# Mutations at a nanobody interface with human ribonuclease P protein subunit p20

Target, human ribonuclease P protein subunit p20: MAENREPRGAVEAELDPVEYTLRKRLPSRLPRRPNDIYVNMKTDFKAQLARCQKLLDGGARGQNACSEIYIHGLGLAINRAINIALQLQAGSFGSLQVAANTSTVELVDELEPETDTREPLTRIRNNSAIHIRVFRVTPK

Starting nanobody (VHH): EVQLVESGGGLVQPGGSLTLSCAASGFIDSWTSDAWYRQAPGKKRELVAGVNMGGRKLYMDSVKGRFTISRDNAKNSVYLQMNSLRAEDTAVYYCAAPGLGSYDGPIRYWGQGTLVTVSS

This is the structural model for those sequences.
Amino acid sequence: MAENREPRGAVEAELDPVEYTLRKRLPSRLPRRPNDIYVNMKTDFKAQLARCQKLLDGGARGQNACSEIYIHGLGLAINRAINIALQLQAGSFGSLQVAANTSTVELVDELEPETDTREPLTRIRNNSAIHIRVFRVTPK
Amino acid sequence: EVQLVESGGGLVQPGGSLTLSCAASGFIDSWTSDAWYRQAPGKKRELVAGVNMGGRKLYMDSVKGRFTISRDNAKNSVYLQMNSLRAEDTAVYYCAAPGLGSYDGPIRYWGQGTLVTVSS
Repeated sequence: MAENREPRGAVEAELDPVEYTLRKRLPSRLPRRPNDIYVNMKTDFKAQLARCQKLLDGGARGQNACSEIYIHGLGLAINRAINIALQLQAGSFGSLQVAANTSTVELVDELEPETDTREPLTRIRNNSAIHIRVFRVTPK
Repeated sequence: EVQLVESGGGLVQPGGSLTLSCAASGFIDSWTSDAWYRQAPGKKRELVAGVNMGGRKLYMDSVKGRFTISRDNAKNSVYLQMNSLRAEDTAVYYCAAPGLGSYDGPIRYWGQGTLVTVSS
């Protein structure tokens, strides 16, 4: 089955910002399970770390604890994703391990014209991503 | 910067009890993990007990049921209650905490240690 798709109106070059407004879209192929955490640079680091820890620990009696989570970082968020995973591992005293994979994701930007006389444009760019599995093991 | 100071070590008879304290000075976030390690003469340092930022606790098998780790965030302190002490528990006990830097990854701070001797 052929995978070749060309977005209509795709543009790789910079556009005149006076004529267009950028609207970003997230890639549709990214995992969206309850144990998938997408790291961003706007949210407080300790808050994101605490959310990941809470998923792994579960409730007060351990109910609904995840045996594994996946931490995803795109572009600028990659280093933060790594640091979150490493801090979870370091604070786990051998009970958590990490496994990382990388990928390239296509980001699709919609450029809305400032006037009705122009059609919307689609800009395609690639971005690096990391996907870090943090999972429970028996410490030695 | 952050300093960790252990106290509470001493000489105790087999079957006795001892409470170790670790006081932190400097900024310590209540979400950081804390641990106790020990090192007997001529042996490698080993993890004894830990508590993660969410409050979940971990113990090495040989101390389960005898030792209890606890944390008092208001006093920036972590404790190790040691009961039913045995001769093999004789060691220098160290507290450890992760570093504060979020972007540079974890850095572990260590105290200078407190000696626990279990002998008749």

The site was a largely helical surface of the target, combining nonpolar residues (F45, L49, A50, L86, A90 and the loop residue F93) with polar or charged ones (K46, Q53, D57, R80, N83 and Q87). Numbering is sequential along each chain and follows no antibody scheme.

In the starting nanobody, A35 of CDR1, framework L47 and L58 of CDR2 lay against target F93. CDR2 also met target L49, A50, Q53 and D57, while CDR3 reached N83, L86 and A90. All structures and binding effects described here were computed, not measured experimentally.

## G101I

Binder G101, in CDR3, had no persistent contact with the target. With isoleucine there, predicted binding was slightly weaker, and the starting design was retained. I101 rested against target F45 and Q87, but the binder shifted and its M53 left target A50. The repositioning may have cost more than the new packing supplied.

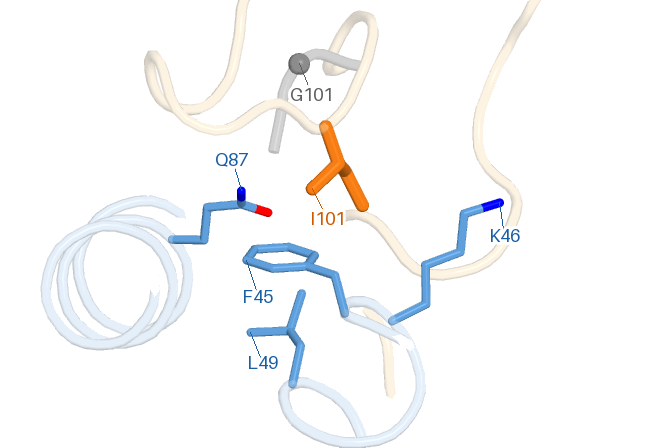
G101I near target F45, K46, L49 and Q87, with the old side chain in gray, the new one in orange and target residues in blue. These views use one predicted model apiece and draw its polar contacts as dashes; the discussion ignores those that don't recur across predictions.

## S102D+Y103G+D104P+R108W

In CDR3, the S102 backbone had hydrogen-bonded to target N83, Y103 and D104 had only grazed that area, and R108 had hydrogen-bonded to the backbone of target A90. The variant was far superior by the score and became the best design so far.

W108 packed against target A90 and F93, while the other new residues made little or no contact. An aromatic ring plausibly suited this nonpolar patch better than arginine, although the glycine and proline may also have reshaped the loop. No single mutation could be credited.

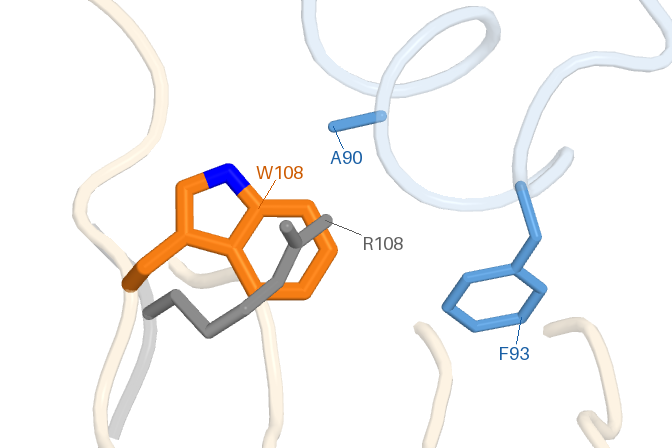
R108W beside target A90 and F93.

## N52Q

N52, in CDR2, lay against target Q53 and hydrogen-bonded to D57. Lengthening it to glutamine was predicted to destabilize the complex, so asparagine stayed. Q52 bonded to target Q53 and S95 instead of D57, and binder R56 also lost its packing against D57. The extra methylene probably placed the amide poorly for that aspartate.

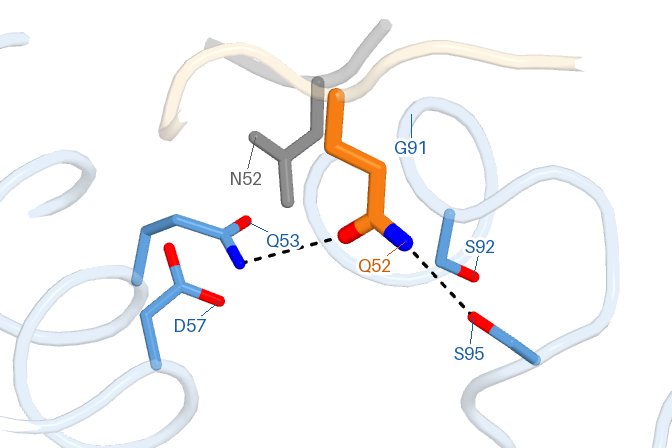
N52Q among target Q53, D57, S92 and S95.

## S33E+A35M+G50Y+L58I

Binder S33, A35 and L58 all contacted target F93, and G50 brushed it. S33 also hydrogen-bonded to the backbone of target G91. By the model, the variant was far less likely to bind, and it was dropped.

The binder could not be placed reliably, so contacts offered no explanation. Larger side chains and a new charge may have left no suitable space for the F93 ring.

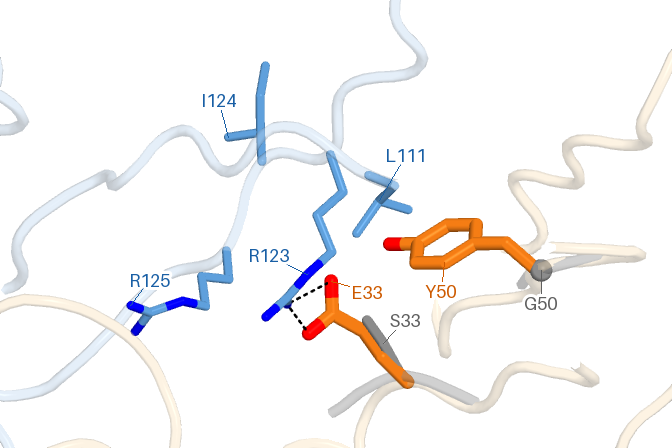
S33E and G50Y with target L111, R123, I124 and R125, the previous binder overlaid on the new pose.

## L100I

L100, in CDR3, rested on target Q87. Its isomer isoleucine was expected to enhance affinity slightly and was carried forward. I100 kept that contact and reached target F45, while the backbones of binder D29 and G99 gained hydrogen bonds to target K46 and Q87, respectively. Branching closer to the backbone may have turned the side chain toward the aromatic ring.

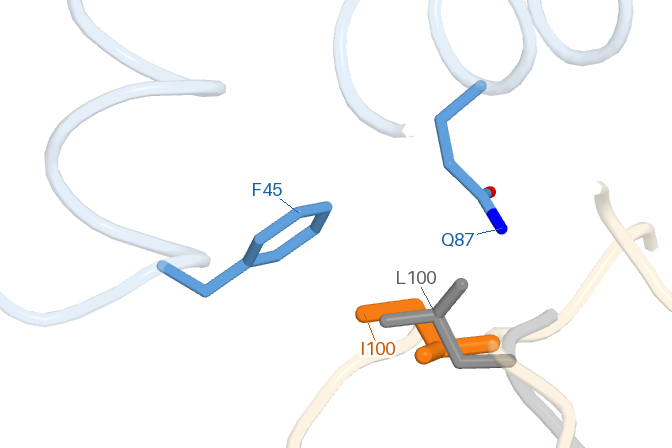
L100I beside target F45 and Q87.

## M53I+R56G+G99P+P106L

In CDR2, M53 contacted target K46, L49 and A50, and R56 formed a salt bridge with D57. In CDR3, the G99 backbone bonded to target Q87, and P106 covered L86 and A90. Predicted binding was far weaker with these mutations, and none was kept.

I53 exchanged target K46 for Q53, G56 lost the salt bridge, P99 lost the hydrogen bond, and L106 retained only L86. Proline lacks a backbone NH and restricts loop shape, making G99P a plausible contributor, though its effect was not isolated.

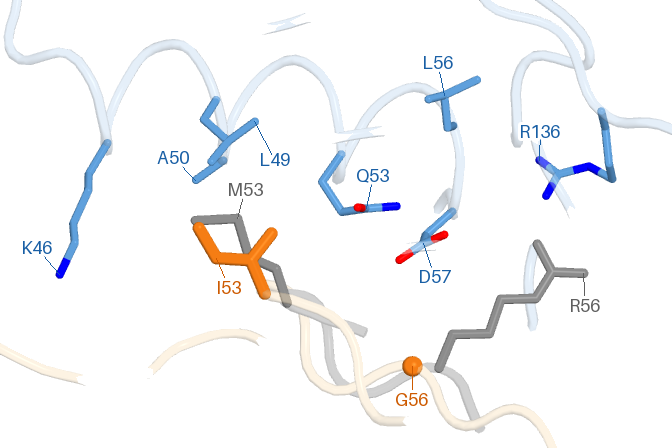
M53I and R56G near target K46, L49, A50, Q53 and D57.

## G105P

G105, in CDR3, made only glancing contact with target N83, L86 and Q87. The proline variant was inferior by the score and was set aside. P105 packed against target L86, and binder D29 traded its backbone bond to K46 for a salt bridge. However, binder S33 and M53 lost their packing on target F93 and K46, respectively. These mixed changes gave no clear cause.

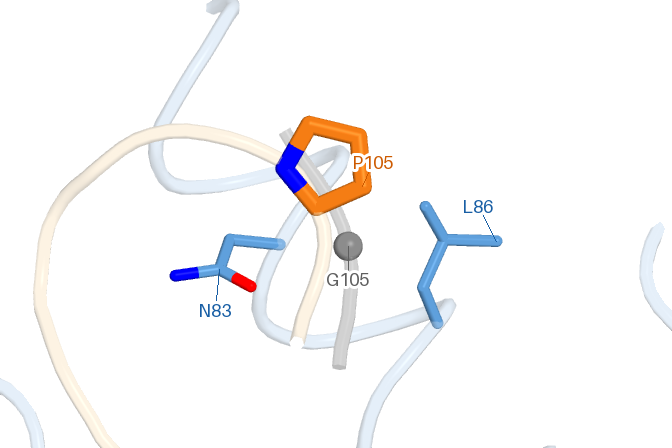
G105P beside target N83 and L86.

## P98L

P98, near the base of CDR3, touched target A90 and F93. Leucine was predicted to stabilize the complex, giving a new best design so far.

L98 itself packed only on target A90, and binder S33 and W108 lost some packing. In exchange, S33 bonded to the target G91 backbone, I100 reached target L49, and D102 met target F45. Releasing the proline constraint may have let CDR3 settle more closely against the helices.

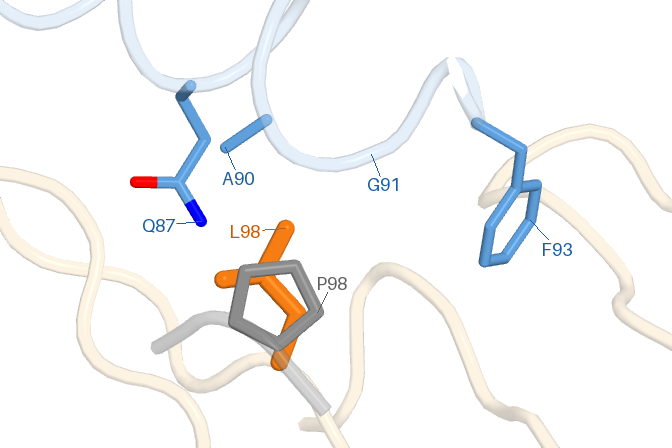
P98L near target Q87, A90, G91 and F93.

## A35K+G54Y+R56N+I100L

Binder A35 abutted target F93, G54 and R56 lightly touched the D57 region, and I100 lay against F45, K46 and L49. This combination was far inferior by the score and was discarded. No dependable binding arrangement emerged, leaving the cause uncertain. One possibility was the cost of burying a long, charged lysine beside target F93.

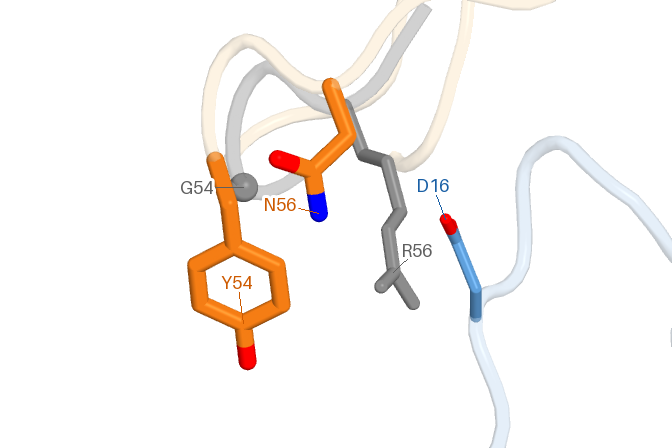
R56N and G54Y with target D16, the previous binder superimposed on the new pose.

## A35H+G101H+D102R+P106Q

Binder A35 contacted target F93, the G101 backbone bonded to Q87, and P106 spanned L86, Q87 and A90. Binder D102 touched target F45, formed a salt bridge with R80 and bonded to N83 through its backbone. The mutations were expected to reduce affinity greatly and were not adopted.

H35 still met F93, but H101 lost the Q87 bond and Q106 made no lasting contact. R102 paired with target D44 while bringing positive charge close to R80. Lost packing, lost backbone bonds and repulsion could each have contributed.

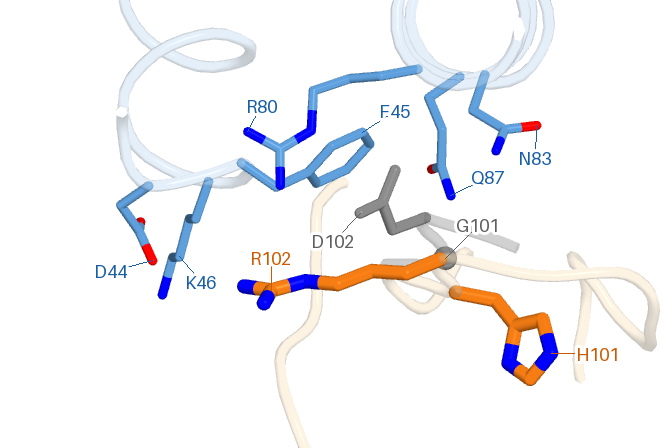
D102R and G101H among target D44, F45, R80, N83 and Q87.

## T32L

T32, in CDR1, hydrogen-bonded to target Q87. Leucine made the nanobody less likely to bind, by the model, and threonine was retained. Lacking a hydroxyl, L32 packed against target G91 instead, and binder M53 moved from target K46, L49 and A50 to Q53. A small polar side chain apparently satisfied Q87 without displacing nearby packing.

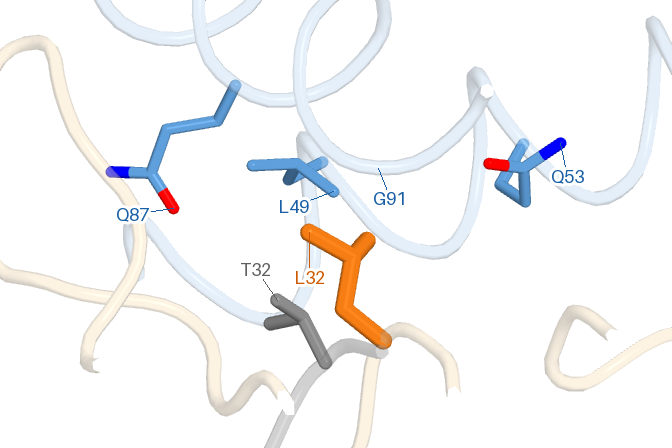
T32L near target L49, Q53, Q87 and G91.

## G105P in the L98 background

With L98 now present, binder G105 only skimmed target N83 and Q87. Proline left predicted binding about the same and was not carried forward. P105 had no stable contact. Binder D29 gained a salt bridge with target K46, while I100 lost target L49 and P106 lost target A90. Proline's effect seemed to depend on the surrounding loop, with no benefit in either background.

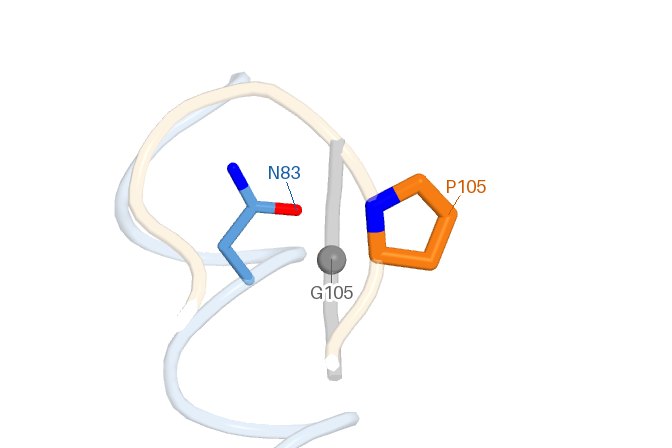
G105P beside target N83.

## D102W

Binder D102 engaged target F45, R80 and N83. Tryptophan was about equal by the score, so the best design so far was unchanged. W102 gave up the F45 contact and the R80 salt bridge, but kept the backbone bond to N83 and packed against that residue. Binder I28 and W31 gained backbone bonds to target K46. The salt bridge therefore appeared replaceable when other contacts compensated.

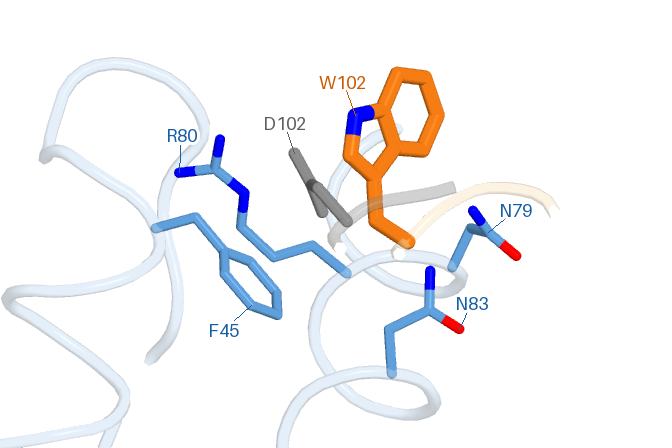
D102W among target F45, N79, R80 and N83.

## N52T+M53I+R56G+P106I

Binder N52 hydrogen-bonded to target D57, which R56 only brushed. M53 covered target K46, L49 and A50, and P106 covered L86, Q87 and A90. The variant was predicted to destabilize the complex and was rejected.

T52 and the G56 backbone bonded to D57, and both isoleucines preserved the earlier packing, so local contacts did not explain the result. Elsewhere, CDR1 gained contacts, but binder I100 left target L49 and G103 lost its backbone bond to target N83, possibly reflecting a poorer CDR3 fit.

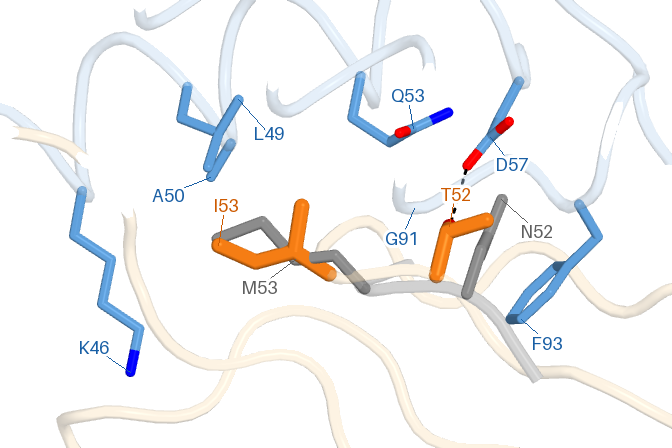
M53I and N52T near target K46, L49, A50, Q53 and D57.

## The resulting design and the target's preferences

The overall best design carried P98L+L100I+S102D+Y103G+D104P+R108W. Its predicted binding was far stronger than that of the starting nanobody, and its interface was modelled with confidence.

Final sequence: EVQLVESGGGLVQPGGSLTLSCAASGFIDSWTSDAWYRQAPGKKRELVAGVNMGGRKLYMDSVKGRFTISRDNAKNSVYLQMNSLRAEDTAVYYCAALGIGDGPGPIWYWGQGTLVTVSS

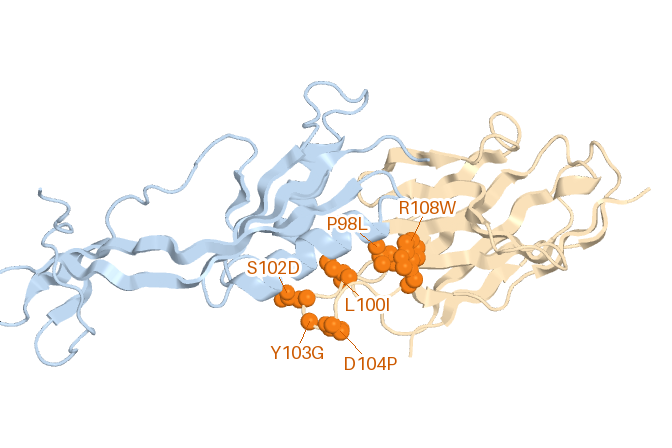
The whole complex, with the target in pale blue, the binder in pale orange and side chains that differ from the start as orange spheres.

The predictions favored a nonpolar enclosure for target F93, built from binder A35, L47, L58 and aromatic W108. Along the helices, they favored hydrophobic side chains: L98 on target A90, I100 on F45, K46 and L49, M53 on K46, L49 and A50, and P106 on L86, Q87 and A90.

Short polar residues complemented this packing, with binder T32 bonding to target Q87, S33 to the G91 backbone and N52 to D57. The CDR3 backbone bonded to target Q87 through G99 and G101, and to N83 through D102 and G103. Position 102 tolerated either aspartate or tryptophan.

The predictions disfavored leucine at binder position 32, glutamine at 52 and, slightly, isoleucine at 101, while proline at 105 offered no gain. Every variant that enlarged A35 or replaced P106 also fared worse, although those mutations always came with others and their individual costs remained unknown.